The target was Mediator of RNA polymerase II transcription subunit 11, from Eremothecium.

Target sequence: MPQPDSVKARLAALDRIDDELCAVLQHAQATIGALAELKRGHAALQPQLEQHVRDYYRTLEHSTVALRNEIRELDAAVGTQLLPVNIGKRAVGQDQEKLSEQLAQMDKYVGSM

Starting antibody Fv, numbered sequentially along each chain: VH: EVQLQQSGAELVKPGASVKLSCTASGFLIKFEYIHWVKQRPEKGLEWIGRIFILDDYKKYDPKFQDKATITADTSSNTAYLQLSSLTSEDTAVYYCAGGIYKALGYWGQGTTLTVSS VL: DIQMTQSPASLSASVGETVTITCRASGNIDGLLAWYQQKQGKSPQLLVYNADELEDGVPSRFSGSGSGTQYSLKINSLQPEDFGSYYCQHVYSSPLTFGGGTKLEIK

A model of the two together, with the target as the first chain:
Amino acid sequence: MPQPDSVKARLAALDRIDDELCAVLQHAQATIGALAELKRGHAALQPQLEQHVRDYYRTLEHSTVALRNEIRELDAAVGTQLLPVNIGKRAVGQDQEKLSEQLAQMDKYVGSM
Amino acid sequence: EVQLQQSGAELVKPGASVKLSCTASGFLIKFEYIHWVKQRPEKGLEWIGRIFILDDYKKYDPKFQDKATITADTSSNTAYLQLSSLTSEDTAVYYCAGGIYKALGYWGQGTTLTVSS
Amino acid sequence: DIQMTQSPASLSASVGETVTITCRASGNIDGLLAWYQQKQGKSPQLLVYNADELEDGVPSRFSGSGSGTQYSLKINSLQPEDFGSYYCQHVYSSPLTFGGGTKLEIK
Repeated sequence: MPQPDSVKARLAALDRIDDELCAVLQHAQATIGALAELKRGHAALQPQLEQHVRDYYRTLEHSTVALRNEIRELDAAVGTQLLPVNIGKRAVGQDQEKLSEQLAQMDKYVGSM
Repeated sequence: EVQLQQSGAELVKPGASVKLSCTASGFLIKFEYIHWVKQRPEKGLEWIGRIFILDDYKKYDPKFQDKATITADTSSNTAYLQLSSLTSEDTAVYYCAGGIYKALGYWGQGTTLTVSS
Repeated sequence: DIQMTQSPASLSASVGETVTITCRASGNIDGLLAWYQQKQGKSPQLLVYNADELEDGVPSRFSGSGSGTQYSLKINSLQPEDFGSYYCQHVYSSPLTFGGGTKLEIK
């Protein structure tokens, strides 16, 4: 029996979110790995580190918004109240500010080595 | 400076396999996504797949899943594309590329593969 | 899988003209779209990412726009060095497909 188009679309959206969450972890791994190399004196890796920090936050922001939208769709479909997760527009705005802060912290950390 | 240097042109016979290489300088590929892209004359660009080298996490376009294998060697800072069971449809230029946020910001120079009797 | 439909396939224009190339995605890609330029015999080069962000070193006569499923690359005041092929690519979900390309010829 074929699944309704709305179910197929939701499953595809969940698959995409899963891939993005994996990418968030991969950017975190790369950030930590590049930091370790910078601490060992490989200063040429600073642009690579900065890029993974940016990608970490941008991917986290995008996946968090996408996941929240899927929770909202599920809540509307089942007519039950989910445990609240208030991560809307504030979380998105905070992610941009947090990115700037993290880049500044990493520049300071690398410079002190 | 950041560079991706690809291996030289290949001329191979149908049915064979080939392994194309892409060596990075100025950065460590073990912390990167490396993508492979195919370009046939007058056919445009086709994304083959990518690898996140640190944890060997691979994604392929389904069209290439039985044709292409992406691997890497962190000790030589080199990514590889292996193509199997070659046919004339595999005649193309193959690029490796790495990226800034969700885009392909730097590209190798391309490797021309010709599959001919 | 999301397919990219790029138009026109080829375009002839004079130096100084303004041209627009479009890409339509078969599903929402949420602004996760890149534009590339490929000059004859060279590798592609990134022009625009995230639909409207210019890569460093790209002249300001290039601009990207769009949202949802509809995206455009605009080139103001064409220069002789702008001829070549242009490709869009979505980076929303695997596979990261390209548009079919636009060959821009300068008269």

All structures, and every gain, loss or lack of change in binding, were computed rather than measured.

## Candidate 1: heavy 101

Changing heavy tyrosine 101 to histidine left predicted binding unchanged, and the starting design remained the parent sequence. The tyrosine had only grazed target Asp55 and Thr59, and the histidine still grazed Asp55. With so little contact at this stage, another aromatic ring apparently served equally well.

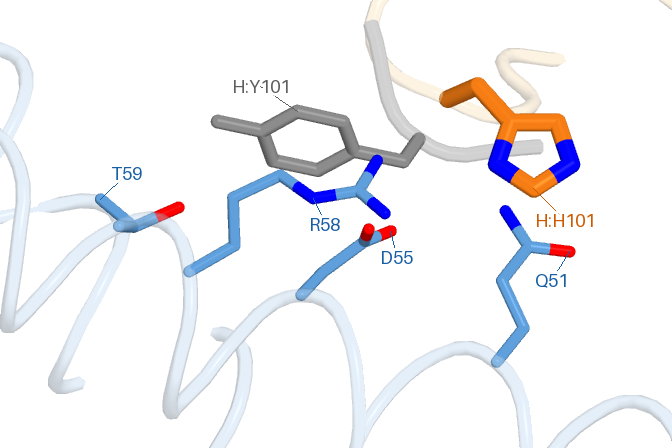
Heavy tyrosine 101 to histidine with target Gln51, Asp55, Arg58 and Thr59, showing the old side chain in gray, the new in orange and the target in blue. Here and below, any dashes link polar atoms that lie close in one sampled model; the text follows the consensus of the predictions, so the two can differ.

## Candidate 2: heavy 100

Heavy isoleucine 100 to lysine improved predicted binding and was carried forward. Isoleucine had rested against target Gln51, whereas lysine formed a hydrogen bond with it. A long, flexible side chain with a polar tip probably suited the glutamine amide better than a branched hydrocarbon.

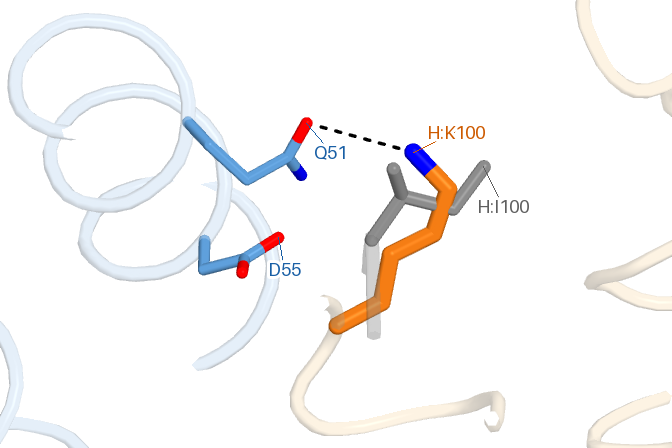
Heavy isoleucine 100 to lysine, with target Gln51 and Asp55.

## Candidate 3: heavy 27

With heavy phenylalanine 27 changed to lysine, computed binding went down sharply, and the edit was discarded. The phenyl ring had lain against target Gln48. The variant could not be placed reliably on the target, so its contacts were unknown. A charged side chain may have removed hydrophobic support for the first heavy-chain loop.

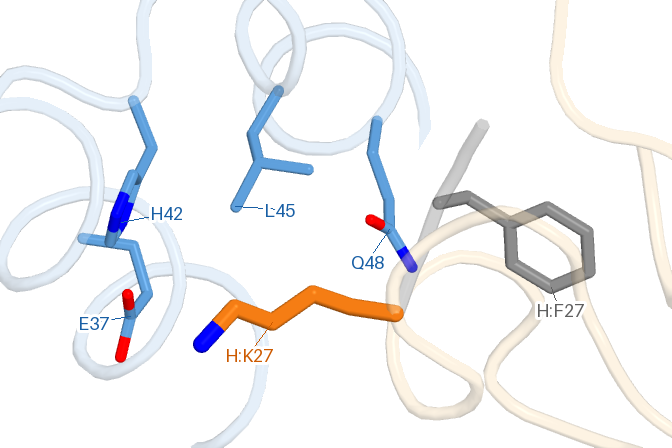
Heavy phenylalanine 27 to lysine, overlaid on the parent pose, with target Glu37, His42, Leu45 and Gln48.

## Candidate 4: heavy 101

Heavy tyrosine 101 to threonine reduced predicted binding and was not kept. In the current parent sequence, the tyrosine lay against target Ala23 and His27, while threonine merely brushed Gln51 and Asp55. Hydrogen bonds from heavy Asp55 to target Gln29 and from the light Tyr92 backbone to target Arg16 also disappeared. Threonine was probably too short to fill the ring's place.

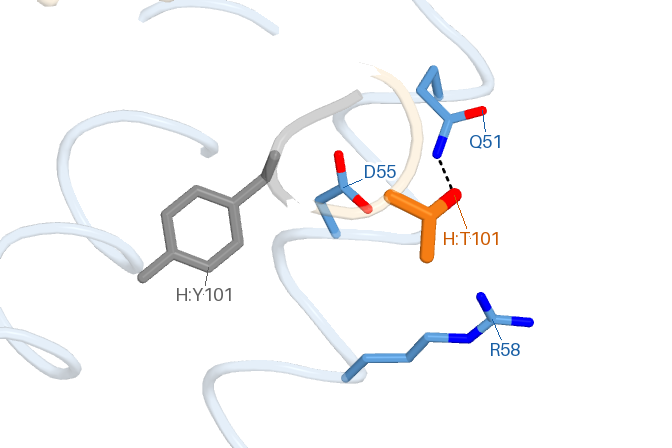
Heavy tyrosine 101 to threonine, with the parent overlaid on the new pose and target Gln51, Asp55 and Arg58 drawn.

## Candidate 5: heavy 55 and 102, light 32

This candidate combined heavy aspartate 55 to threonine, heavy lysine 102 to tyrosine and light leucine 32 to tyrosine. Computed binding went up, and it became the parent sequence.

Heavy Lys102 had formed a salt bridge with target Glu20 but sat near the like charge of Arg16. Tyrosine hydrogen-bonded to Glu20 without that repulsion and added packing against target Arg58 and Thr59. Heavy Thr55 retained the aspartate's hydrogen bond to target Gln26 but not that to Gln29. Light Tyr32 settled against target His62, which leucine had only skimmed.

Elsewhere, heavy Phe31 gained contact with target Gln48, and heavy Tyr57 a hydrogen bond to target Asp19. Light Asp30 lost its packing against target His62, and light Tyr92 its backbone bond to target Arg16. This comparison could not assign the gain to any one edit.

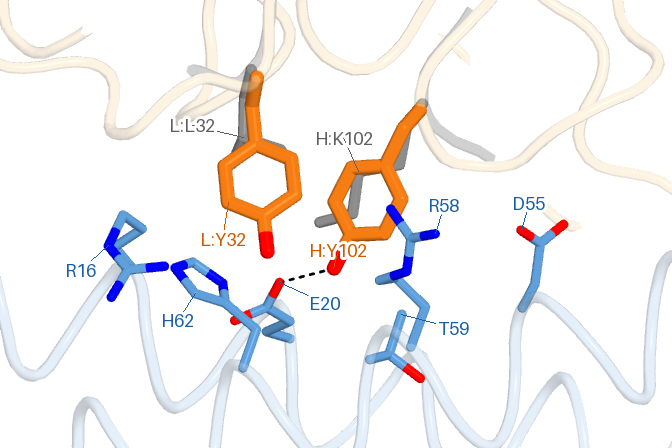
Heavy lysine 102 to tyrosine and light leucine 32 to tyrosine, with target Arg16, Glu20, Arg58, Thr59 and His62.

## Candidate 6: light 32

Reverting light tyrosine 32 to leucine improved predicted binding further, giving a new parent sequence. Leucine maintained the packing against target His62, and the backbone hydrogen bond from light Tyr92 to target Arg16 returned. The smaller side chain may have let the neighboring loop seat better. The preceding gain therefore appeared to come from one or both heavy edits.

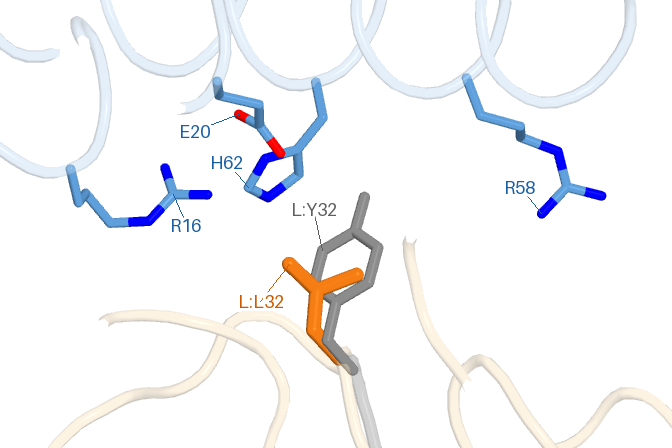
Light tyrosine 32 to leucine, with target Arg16, Glu20, Arg58 and His62.

## Candidate 7: heavy 27, 28 and 101

Heavy phenylalanine 27 to isoleucine, leucine 28 to arginine and tyrosine 101 to serine together greatly reduced predicted binding, and none was retained. In the parent sequence, heavy Phe27 contacted target Gln48, and heavy Leu28 lay against target Glu37 and Leu45 with a backbone hydrogen bond to Gln48. Heavy Tyr101 by now spanned target Ala23, His27, Asp55 and Thr59, its backbone bonding to Asp55. No dependable arrangement emerged for the variant. Lost packing was a plausible cause, but the edits could not be separated.

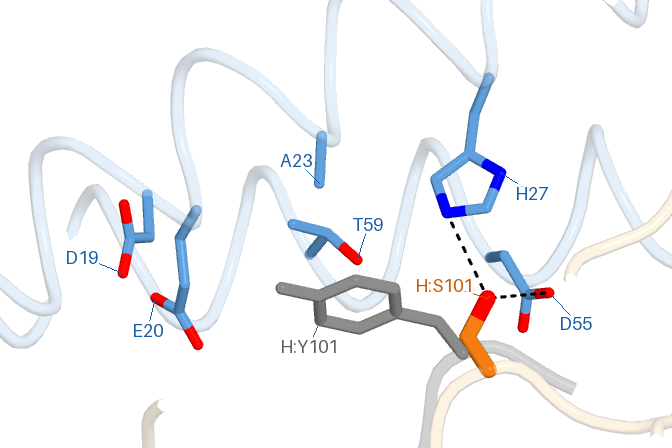
Heavy tyrosine 101 to serine, with target residues including Ala23, His27, Asp55 and Thr59.

## Candidate 8: heavy 102

Computed binding went down steeply with heavy tyrosine 102 to arginine, so tyrosine stayed. Arginine made only marginal contact with target Glu20, giving up the hydrogen bond there and the packing against Arg58 and Thr59. Heavy Thr55 and Tyr57 also lost their bonds to target Gln26 and Asp19, and new contacts from heavy Tyr33 and light Tyr92 did not compensate. With target Arg16 and Arg58 nearby, this site seemed to prefer a neutral ring to a positive charge.

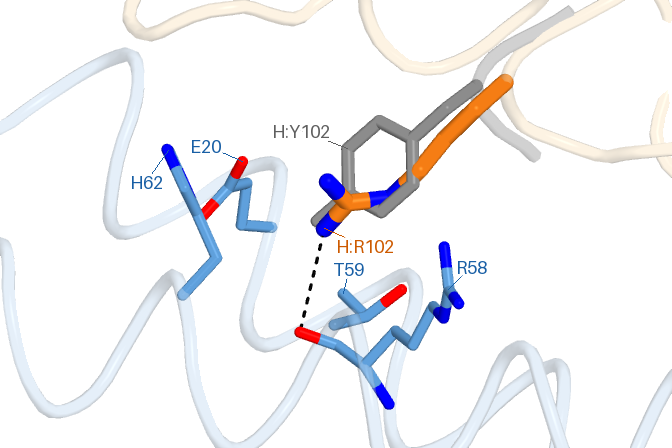
Heavy tyrosine 102 to arginine, with target Glu20, Arg58, Thr59 and His62.

## Candidate 9: heavy 58

Predicted binding was unchanged by heavy lysine 58 to isoleucine, and the edit was not adopted. Neither residue made lasting contact with the target, which probably explained why removing the charge mattered little.

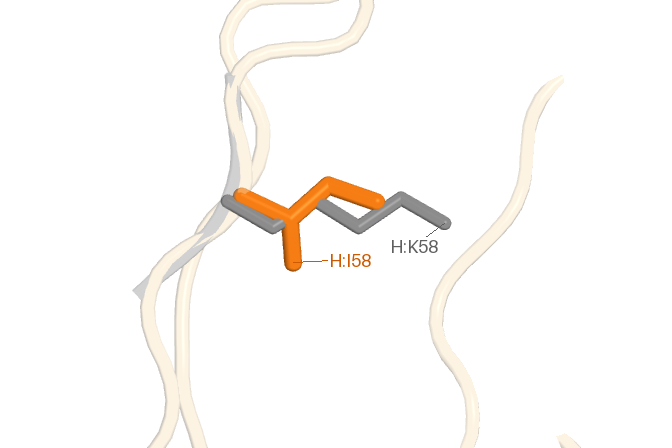
Heavy lysine 58 to isoleucine, with no target residue close enough to draw.

## Candidate 10: heavy 26

Heavy glycine 26 to threonine made no appreciable difference to computed binding, and the parent sequence stood. Both residues only skirted target Ala44 and Leu45, so the added side chain seemed to fit without contributing.

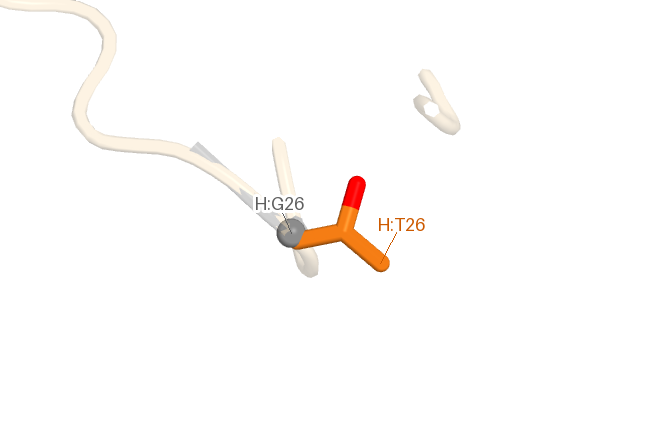
Heavy glycine 26 to threonine, with no target residue near enough to be shown.

## Candidate 11: heavy 27 and 54, light 50

Heavy phenylalanine 27 to leucine, heavy leucine 54 to serine and light asparagine 50 to arginine jointly left predicted binding about level and were set aside. Heavy Leu27 touched target Leu45 and Gln48 only lightly, in place of the ring's firmer contact with Gln48. Heavy Ser54 exchanged packing against target Gln29 for a hydrogen bond. Light Arg50 pressed against target Arg58, which asparagine had hardly reached, but brought like charges together. Gains and losses may have cancelled.

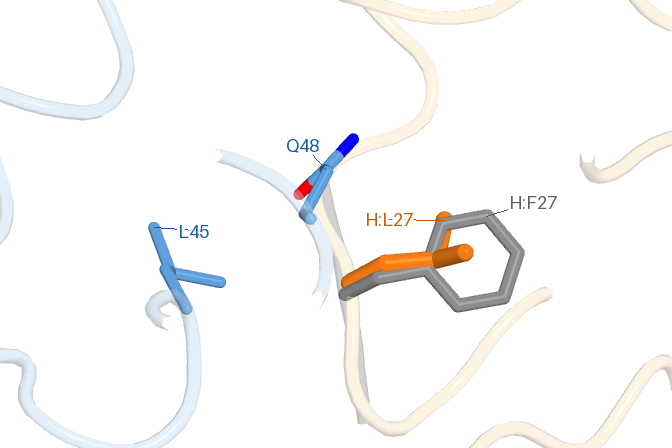
Heavy phenylalanine 27 to leucine, with target Leu45 and Gln48.

## Candidate 12: heavy 57

After heavy tyrosine 57 to phenylalanine, computed binding held steady, and the tyrosine was kept. It had hydrogen-bonded to target Asp19 and rested against Asp19, Cys22 and Gln26. Phenylalanine, lacking the hydroxyl, only grazed Asp19 and Gln26. The contacts did not explain why this loss had so little effect.

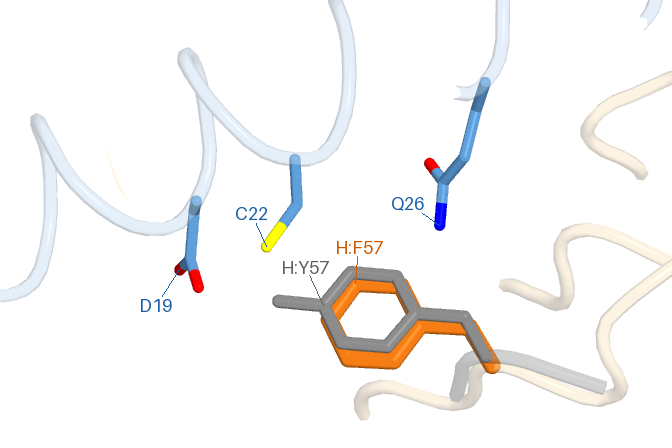
Heavy tyrosine 57 to phenylalanine, with target Asp19, Cys22 and Gln26.

## Candidate 13: light 53

Light glutamate 53 to glutamine left predicted binding essentially unchanged and was not carried forward. The salt bridge to target Arg58 vanished, with no steady contact replacing it. Exposed ion pairs often contribute little because water competes for both partners, as may have happened here.

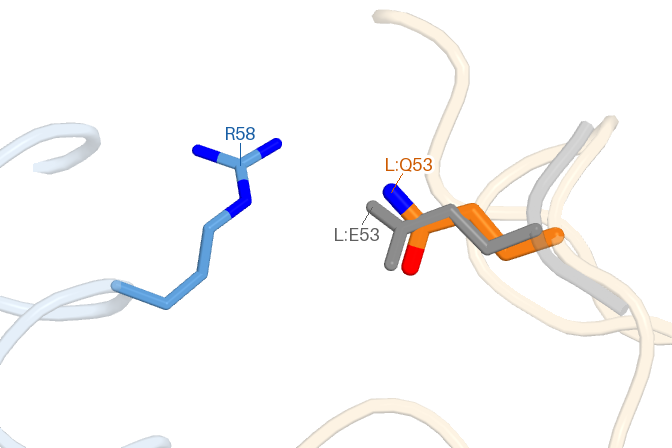
Light glutamate 53 to glutamine, with target Arg58.

## Candidate 14: light 92

The edit of light tyrosine 92 to phenylalanine was neutral for computed binding, so the parent sequence was retained. The ring still lay against target Arg16 and also reached His62, although the backbone hydrogen bond to Arg16 was absent. The hydroxyl appeared dispensable.

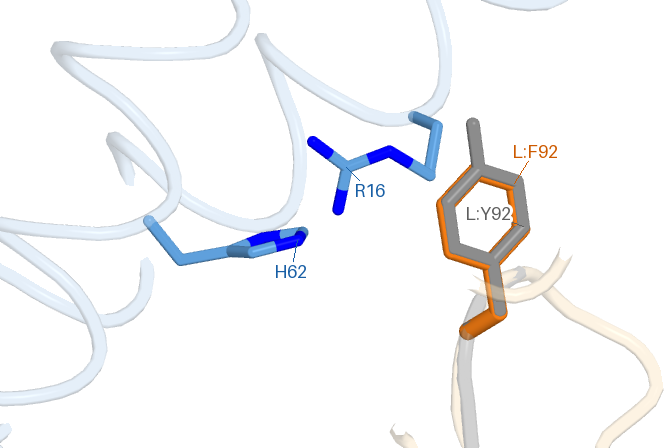
Light tyrosine 92 to phenylalanine, with target Arg16 and His62.

## Candidate 15: heavy 27 and 55, light 30

With heavy phenylalanine 27 to tryptophan, heavy threonine 55 to asparagine and light aspartate 30 to asparagine, predicted binding stayed much the same, and the edits were dropped. Heavy Trp27 preserved aromatic contact with target Gln48. Heavy Asn55 hydrogen-bonded to target Gln29 instead of Gln26, while light Asn30 lost the aspartate's bond to target His62. The set was tolerated, perhaps because each replacement kept similar chemistry.

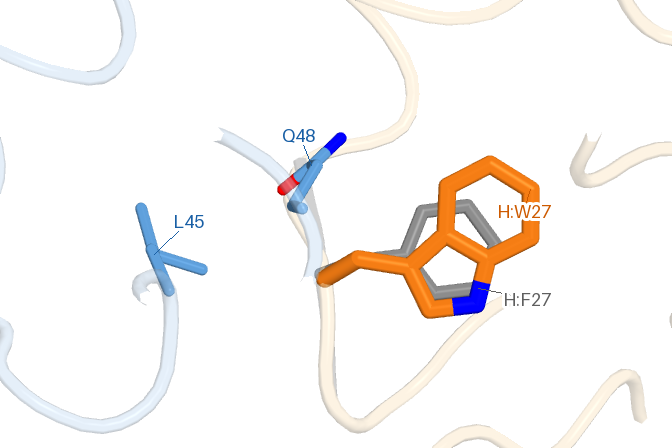
Heavy phenylalanine 27 to tryptophan, with target Leu45 and Gln48.

## Candidate 16: heavy 33 and 99, light 92

Heavy tyrosine 33 to histidine, heavy glycine 99 to phenylalanine and light tyrosine 92 to phenylalanine were introduced together. Computed binding went down, and the candidate was rejected. Heavy His33 kept the hydrogen bond to target Gln26, but its packing shifted from His27 to Gln26. Heavy Phe99 found no steady partner where glycine had brushed target Gln51 and Asp55. Light Phe92 stayed against target Arg16 without the backbone bond.

Heavy Lys30 gained a salt bridge to target Glu37, but heavy Glu32 lost packing against target Gln48, and heavy Thr55 and Tyr57 lost their hydrogen bonds. Because the light edit had been neutral alone, one or both heavy edits were the likelier cause.

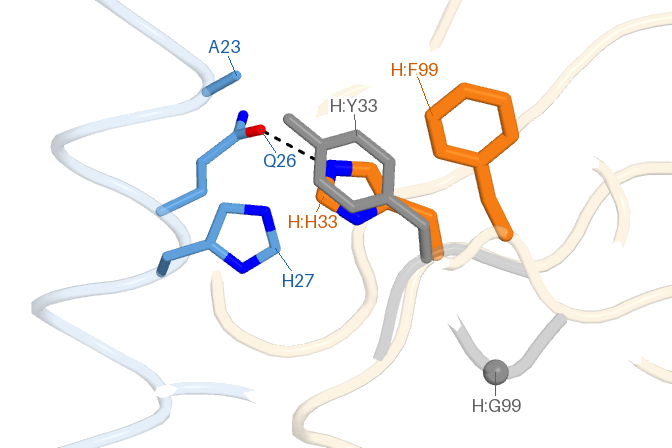
Heavy tyrosine 33 to histidine and glycine 99 to phenylalanine, with target Ala23, Gln26 and His27.

## Candidate 17: heavy 27 and 101, light 32

Combining heavy phenylalanine 27 to glutamine, heavy tyrosine 101 to asparagine and light leucine 32 to glutamine reduced predicted binding severely, and the parent sequence remained. Polar amides replaced side chains that had lain against target Gln48, the Ala23/His27/Asp55/Thr59 patch and His62, respectively. The variant's position on the target was too uncertain to give contacts. The result resembled earlier single-edit losses at heavy 27 and 101, without isolating either.

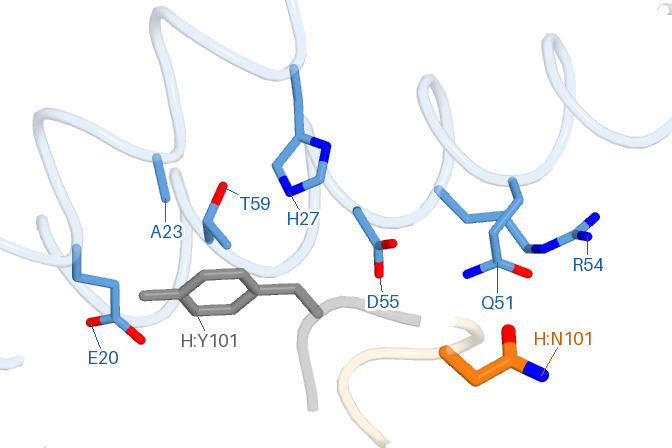
Heavy tyrosine 101 to asparagine, overlaid on the parent pose, with target residues including Ala23, His27, Asp55 and Thr59.

## Final design and target preferences

Candidate 6 was the best overall, with a confidently modelled interface and greatly improved predicted binding relative to the start. It carried heavy aspartate 55 to threonine, isoleucine 100 to lysine and lysine 102 to tyrosine.

Final sequence: VH: EVQLQQSGAELVKPGASVKLSCTASGFLIKFEYIHWVKQRPEKGLEWIGRIFILTDYKKYDPKFQDKATITADTSSNTAYLQLSSLTSEDTAVYYCAGGKYYALGYWGQGTTLTVSS VL: DIQMTQSPASLSASVGETVTITCRASGNIDGLLAWYQQKQGKSPQLLVYNADELEDGVPSRFSGSGSGTQYSLKINSLQPEDFGSYYCQHVYSSPLTFGGGTKLEIK

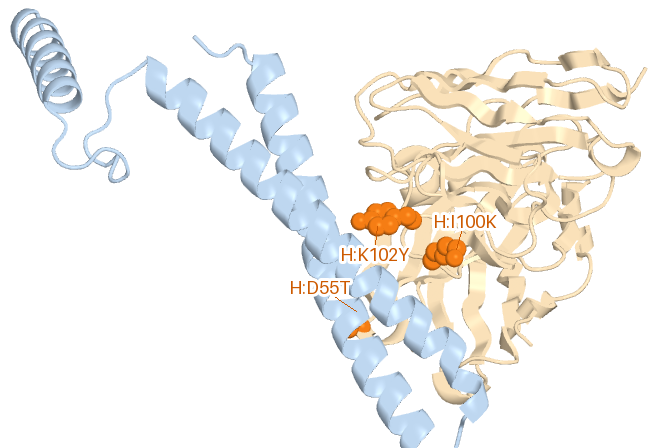
The final complex, with the target in pale blue, the binder in pale orange and side chains that differ from the start as orange spheres.

The predictions favored large rings against the target's helices: tyrosine at heavy 101 across target Ala23, His27, Asp55 and Thr59, and at heavy 102 between target Glu20, Arg58 and Thr59. Heavy 27 suited a bulky hydrophobic residue beside target Gln48, with leucine and tryptophan tolerated in combinations. Lysine was preferred to isoleucine at heavy 100, although it finally rested against target Gln51 without the initial hydrogen bond. Leucine was preferred to tyrosine at light 32, beside target His62.

Heavy Leu28, Phe31 and Glu32 supplied packing and hydrogen bonds around target Glu37, Gln48 and His52, and heavy Tyr33 and Thr55 bonded to target Gln26, though none was edited alone. The hydroxyls of heavy Tyr57 and light Tyr92 and the charge of light Glu53 were individually dispensable. The predictions argued against lysine at heavy 27, arginine at heavy 102 and small polar residues at heavy 101.